Client: How does a small protein grip a patch of nonpolar side chains bordered by arginines? My target is an alpha/beta fold hydrolase from Croceicoccus, and I have a three-helix minibinder.

Target: MKFDNSRIEAGRRTLNVATSVDGTRAMPPLLLLNGIGFNIALLEGLASGFAGRRIVIPDMPGCGGSPDPAMPYAMACIARDMTAMMDTLYPGEAFDCLGFSWGGALAQQIAVQAQNHVRRLVLVSTTSGMPLPLGDAEMIARLMDPREYADPRRMSRNLSAMLKEGGAGAGLLTRLAAPTPAGVTGQLFALAGWSVLPLLPFVRVPVLIVGTDDDIVVPVAHNQFLRCALPSAETFELKSGGHLAPLASPERVLPRLKRFLAAEGDERAAPRASHIGAAAGAGRQAA

Starting binder: SEREEKIKEIEEMVKELARAQGLYDEDDDERVEKNRKKLNDFSDESLSAYYNFIKDYYDEQMK

In silico complex, binder last:
């Protein structure tokens, strides 16, 4: 699958955005949201499994080809920018949204504040921000340290630890770009104190929750709270492979993702341009 | 029971939070009921953690 990279106005900011070149209107657009500090290369393997889909992969501020954030931002602000971006790219269309790790927090925020824009939601290796003990303390400390991202060797080591079976291949490492310190700090700021867990019962769209039983970053036990809060949620759990397993071995999850994201009518996915929490019953569009 | 009372309090706090943010509509009653039934799958420890988090969130948001 080939991607075009371009600078796109996303609300009040400009971002580098990868878009698939061969997507058709037969399927809703699919927004893929990255983990902290990563560029588009991490998601390319997974994205390539959705042949013929209109795929959108933004680089967050200070990651990949996106400029640094001008100031720290809240998760709600970047979520508003994501919906504005998708409205510009695909006016009048709802989109499917998949978020990995930090991007899963962003995906939840989008679903809460712009639910009429979202048809189906996929949450991968992520949490709702409930202050539970995270996984391995040493790994968490490294992920919370912006300096760990400035050194390609430290990034490779951390990546290997998250995979449980070894590091990413040399080809992937060549394509990964280190985030800026401002970029990582911006993402950490957005996550600090963030949660939408009490509001998830009001996310009405179908949700698929994907986790890995041996994840040392976000223990699979966090899926219990997501599943409980989300009224229309299903779970799919890999037995092994660590935090990155769904992205490093996309063949293990793609059949399930494709079934879930298949193009059936969803009368509740009608677009409503609102980033401030709309009354969900007003103006719903039949599919 | 004490579990049932916690579950009911969680439901009420979540509904009030959603109303305050304009997220609640008439179709949500059935989803909230479905969510409430899922809370029965929690251990006592998980239910208490969930309750304490919701209550702290509620107290912070609702003066």
């Amino acid at each position: 699958m080939k991607f075009d990279n371009s600078r796109i106005e996303a609300g009040r900011r400009t971002l580098n955005v990868a878009t698939s070149v061969d997507g058709t209107r037969a399927m809703p657009p699919l927004l893929l949201l990255n983990g902290i500090g990563f560029n588009i290369a991490l998601l390319e393997g997974l994205a390539s499994g959705f042949a013929g889909r209109r795929i959108v992969i933004p680089d967050m501020p200070g990651c990949g080809g996106s400029p640094d954030p001008a100031m720290p931002y809240a998760m709600a602000c970047i979520a508003r920018d994501m919906t504005a971006m998708m409205d510009t790219l695909y006016p009048g269309e709802a989109f499917d949204c998949l978020g990995f790790s930090w991007g899963g927090a962003l995906a939840q925020q989008i679903a809460v504040q712009a639910q009429n824009h979202v048809r189906r939601l996929v949450l991968v290796s992520t949490t709702s921000g409930m202050p539970l003990p995270l996984g391995d303390a040493e790994m968490i400390a490294r992920l919370m340290d912006p300096r760990e991202y400035a050194d390609p060797r430290r990034m490779s080591r951390n990546l290997s630890a998250m995979l449980k079976e070894g590091g990413a291949g040399a080809g992937l490492l060549t394509r990964l770009a280190a985030p800026t310190p401002a970029g990582v700090t911006g993402q950490l700021f957005a996550l600090a104190g963030w949660s939408v867990l009490p509001l998830l019962p009001f996310v009405r769209v179908p949700v698929l929750i994907v986790g890995t039983d041996d994840d040392i970053v976000v223990p699979v036990a966090h899926n219990q709270f997501l599943r409980c809060a989300l009224p229309s949620a299903e779970t799919f759990e890999l037995k092994s492979g660590g935090h990155l397993a769904p992205l490093a071995s996309p063949e293990r999850v793609l059949p399930r993702l494709k079934r879930f994201l298949a193009a059936e009518g969803d009368e509740r996915a009608a677009p409503r341009a609102s980033h401030i929490g709309a009354a969900a019953g007003a103006g719903r569009q039949a599919a | 029971s004490e579990r049932e009372e916690k579950i009911k309090e969680i439901e009420e706090m979540v509904k009030e939070l959603a109303r305050a943010q304009g997220l609640y509509d008439e179709d949500d009653d059935e989803r909230v009921e479905k969510n409430r039934k899922k809370l029965n799958d929690f251990s006592d420890e998980s239910l208490s953690a969930y309750y304490n988090f919701i209550k702290d969130y509620y107290d912070e948001q609702m003066k």

Consultant: It has to cover leucines, prolines and phenylalanines while accommodating the charged rim. Every structure and outcome we discuss is computed, not measured. Residues numbered above 100 belong to the target, and the rest to the binder.

Client: The first step combines G22R and F53Y. What happens?

Consultant: Predicted binding is much weaker. Loop residue G22 only grazes the target, while F53, in helix 3, rests against M130, P131, S195, L197 and P198. The variant has no reliable placement, so neither substitution can be singled out.

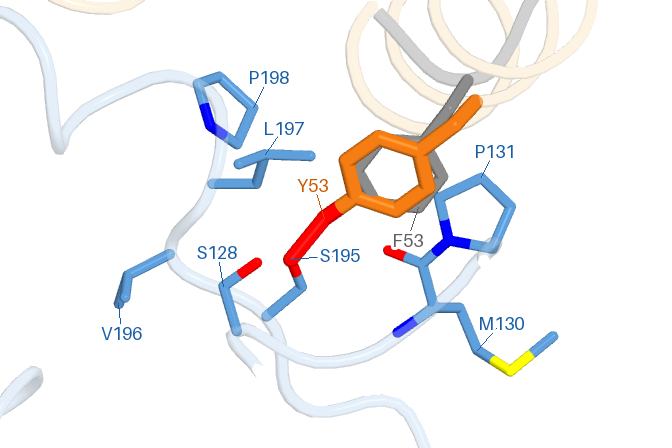
F53Y near target M130, P131 and S195, with the old side chain gray, the new one orange and target residues blue. These views use one predicted model apiece and draw its polar contacts as dashes; the text follows the consensus of the predictions, so the two can differ.

Client: And D41A, in helix 2?

Consultant: It is a far poorer predicted binder. D41 forms a salt bridge with target R227, which alanine cannot make. Losing that charge pair may explain why the modelled complex becomes uncertain.

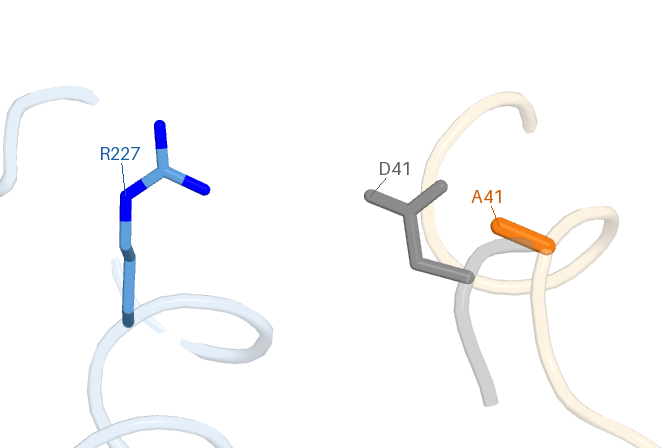
D41A beside target R227.

Client: What about F53H?

Consultant: Predicted binding is stronger, and this becomes the running best. Histidine keeps contact with M130, P131 and L197, gives up P198, and hydrogen-bonds to S195. A compact ring with polar nitrogens seems to suit this meeting of nonpolar surface and serine hydroxyl.

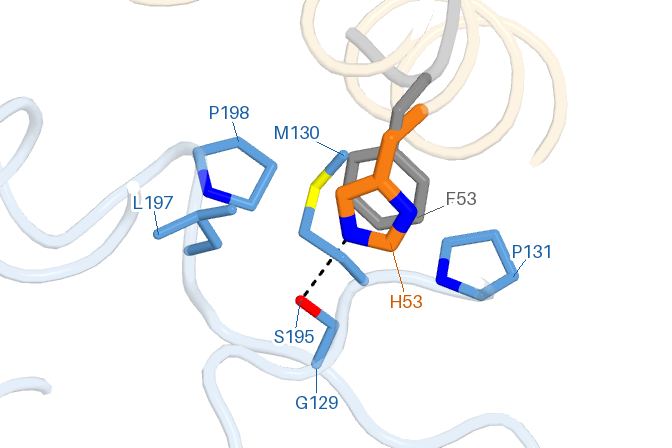
F53H among target M130, P131, S195 and L197.

Client: Adding V14L and F42S to that?

Consultant: The pair makes a much poorer predicted binder. V14, in helix 1, touches P198 and F202, and loop residue F42 covers Q224, F225 and C228. Leucine might crowd its site, or serine leave a gap, but the new arrangement is too uncertain to tell.

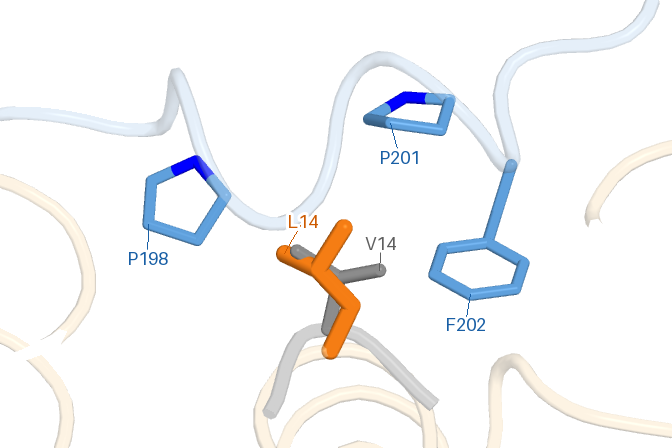
V14L near target P198, P201 and F202.

Client: How does H53I fare?

Consultant: Predicted binding is far weaker, with no dependable docking. Isoleucine can neither hydrogen-bond to S195 nor offer a flat face to M130 and P131. Since phenylalanine is tolerated, ring shape probably matters here.

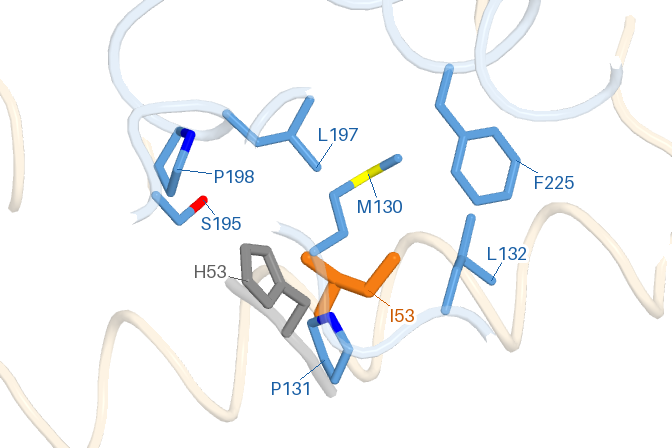
H53I near target M130, P131 and S195.

Client: And V14P with H53Y?

Consultant: That is a much poorer predicted binder. Tyrosine keeps the S195 hydrogen bond and reaches P198, while P14 keeps F202 but loses P198. Elsewhere N35 gains P231, but the D25–R204 bridge and S46–F225 contact disappear. Proline may disturb helix 1, though tyrosine, never tried alone, could also contribute.

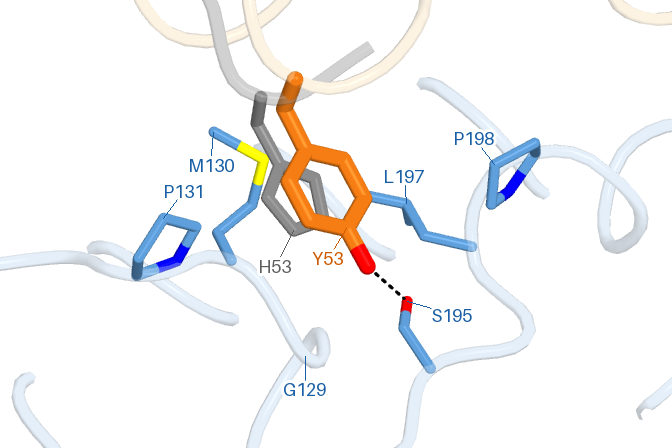
H53Y beside target P131, S195 and P198.

Client: What do A49P and Y50F do in helix 3?

Consultant: They leave predicted binding much weaker. A49 only brushes M130 and L132, while Y50 lies against L197 and F225. The variant cannot be placed with confidence. Proline could break the helix, but the lost tyrosine hydroxyl is not tested separately.

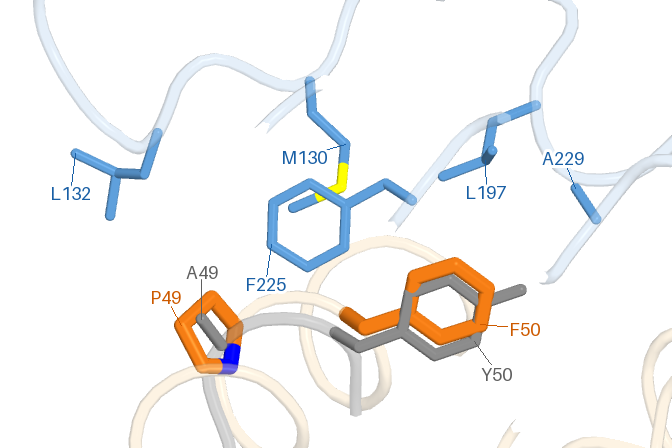
Y50F and A49P near target M130, L132, L197 and F225.

Client: D28H with I54L?

Consultant: Predicted binding is far weaker. D28, in helix 2, touches F202 and pairs with R204, and I54, in helix 3, meets P198. Removing the negative charge is a plausible cause, as is reshaping the nonpolar contact, and no trustworthy structure distinguishes them.

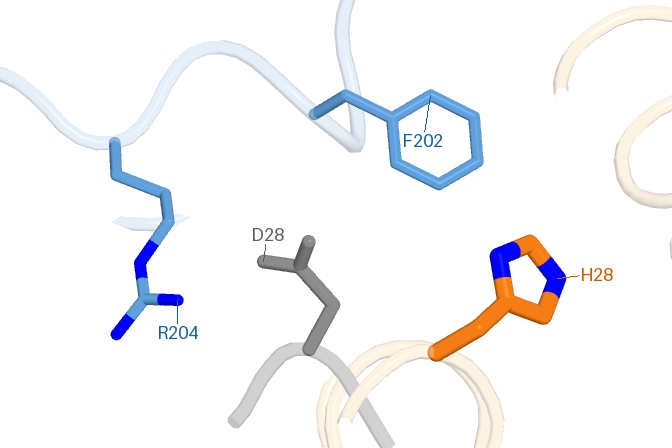
D28H beside target F202 and R204.

Client: How about A18G and Q21F, in helix 1?

Consultant: This is a far better predicted binder, and both carry forward. F21 replaces a polar amide with an aromatic ring against L199. G18 nearly loses alanine's contact with F202, which binder L23 now reaches. Better nonpolar coverage may explain the gain, though the credit cannot be divided.

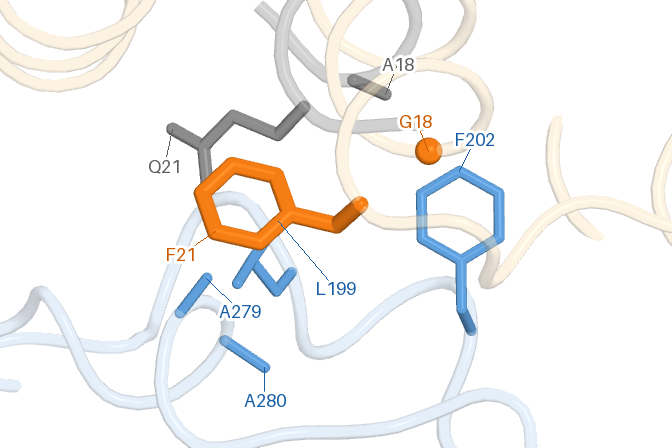
Q21F and A18G near target L199 and F202.

Client: Then V32Q and K38R, in helix 2?

Consultant: Predicted binding is about the same, so the running best stays. Q32 loses valine's contact with F202. K38 touches C228 and hydrogen-bonds to the backbone of R227 and L230, whereas R38 bonds to the backbone of C228. The original contacts seem replaceable, unless the effects offset each other.

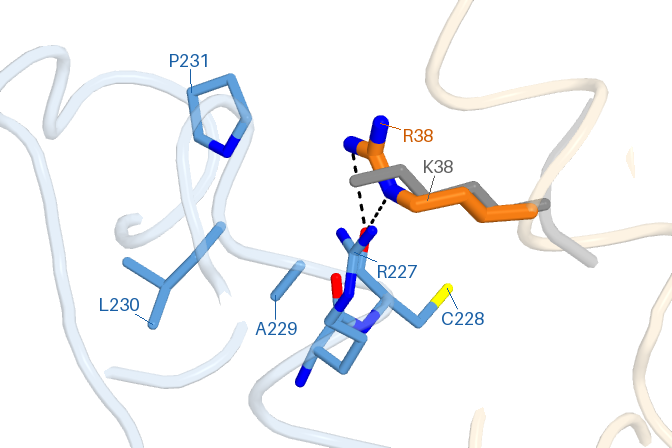
K38R along target R227, C228 and L230.

Client: What comes of G22F with N35K?

Consultant: A poorer predicted binder. G22 skims H275, and F22 finds no lasting partner. In helix 2, K35 barely reaches P201, C228 and A229, like N35. The cost may be indirect: D27 gains a bridge to R204, but D28 loses its own, and both D28 and V32 leave F202.

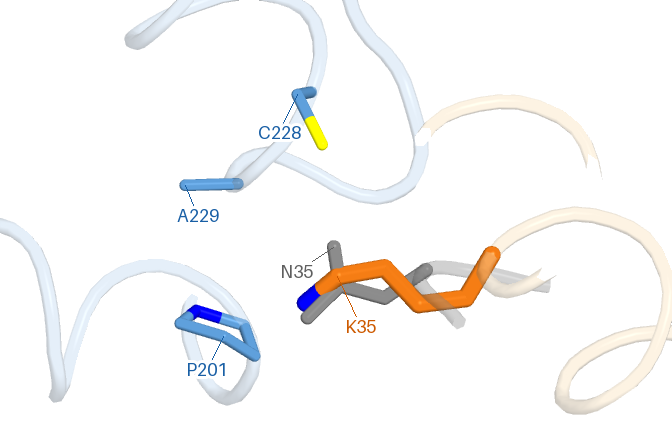
N35K near target P201, C228 and A229.

Client: And L23H with K38E?

Consultant: Predicted binding is much weaker. Loop residue L23 touches L199 and F202, and its backbone hydrogen-bonds to R204; histidine retains only F202 and adds I276. E38 trades lysine's backbone bonds for a salt bridge with R227. Nearby, L17 gains F202 while Y24 and D28 lose it. The new bridge apparently cannot offset these rearrangements.

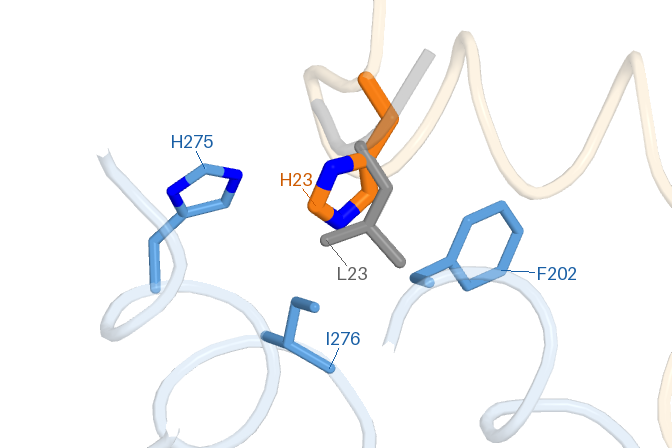
L23H near target F202, H275 and I276, with the old binder overlaid on the new pose.

Client: D25K together with F42Y?

Consultant: The result is a poorer predicted binder. In the loop, D25's salt bridge gives way to a positive charge beside R204. Y42 keeps phenylalanine's partners, although L39 loses C228. Repulsion is the likelier cause, but it is not isolated.

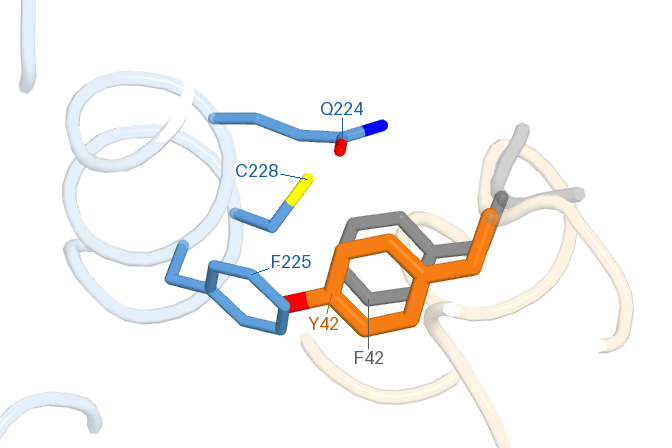
F42Y against target Q224, F225 and C228.

Client: What about E60K, in helix 3?

Consultant: Predicted binding is essentially unchanged, and the substitution is not kept. Neither side chain holds a contact with the target, which probably explains why reversing the charge matters so little.

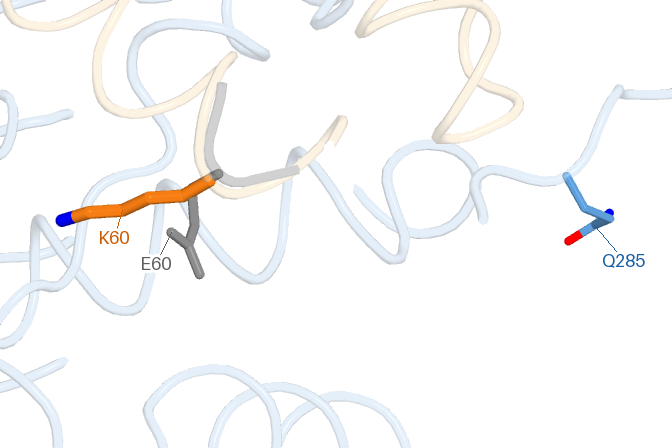
E60K with target Q285.

Client: And D25E with N35M?

Consultant: Together they give a better predicted binder, the new running best. The longer E25 keeps the R204 bridge and also lies against that arginine. M35 settles on C228, which asparagine hardly reached. K34 and K38 gain P231 and Y50 gains C228, although K38 loses its backbone bonds. Either substitution, or both, may improve the fit.

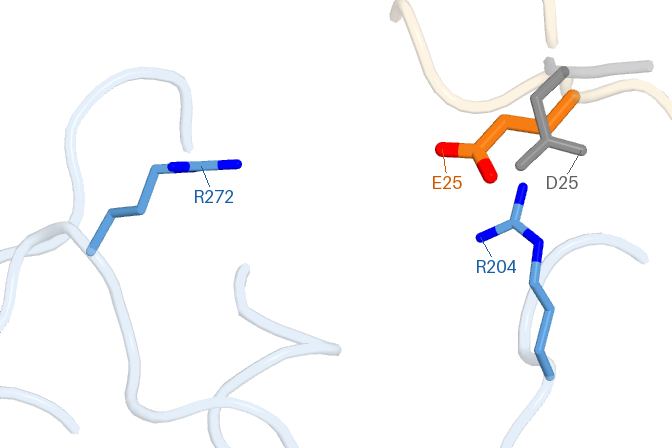
D25E with target R204 and R272.

Client: S46D with Y57F, in helix 3?

Consultant: There is no appreciable change in predicted binding, so neither is kept. D46, like serine, hydrogen-bonds to Q224 and touches F225. F57 covers P198 and L199 as tyrosine does, suggesting that the ring does the work.

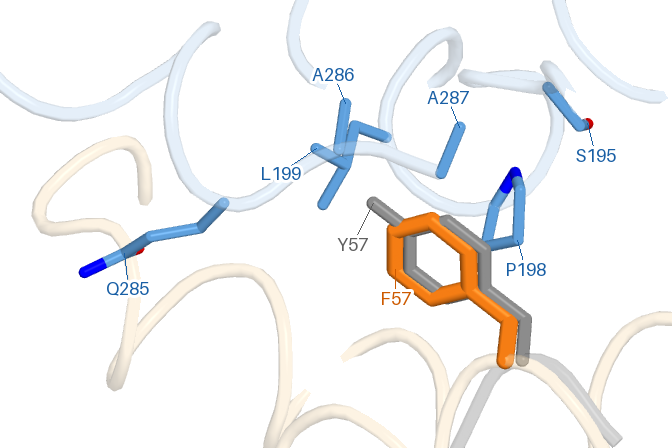
Y57F beside target P198 and L199.

Client: Which design is best overall?

Consultant: The one carrying A18G, Q21F, D25E, N35M and F53H. It is a far better predicted binder than the start, with a confidently modelled interface.

Final binder: SEREEKIKEIEEMVKELGRAFGLYEEDDDERVEKMRKKLNDFSDESLSAYYNHIKDYYDEQMK

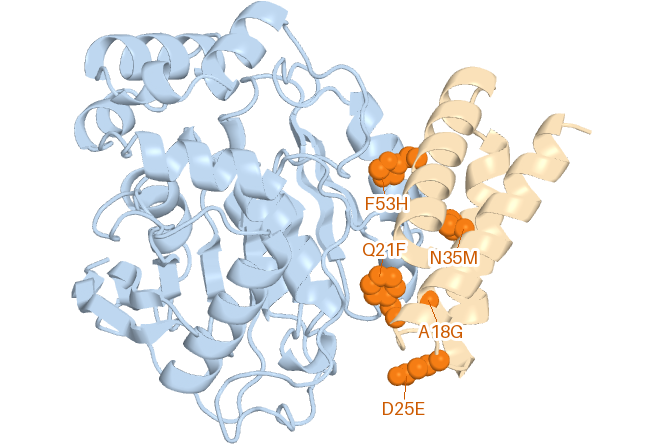
The final complex, with the target pale blue, the binder pale orange and side chains that differ from the start as orange spheres.

Client: So what does this target want?

Consultant: The predictions favor nonpolar coverage of target L197 through F202, supplied by binder V14, F21, L23, Y24, Y50, I54 and Y57. Around target F225 and C228, they favor a ring at binder position 42 and nonpolar chains such as M35 and L39. Position 53 does best with histidine, which offers both a flat ring and a hydrogen bond to S195.

At the rim, they favor acids at binder positions 25 and 28, facing R204. D41 looks worth keeping too, although its early bridge to R227 is not among the final contacts. Positions 46 and 60 appear tolerant.

They disfavor isoleucine at 53 and alanine at 41. Less certainly, because these come in paired substitutions, they argue against prolines within helices, bulky replacements for G22, polar replacements for L23 or F42, and a positive charge at 25.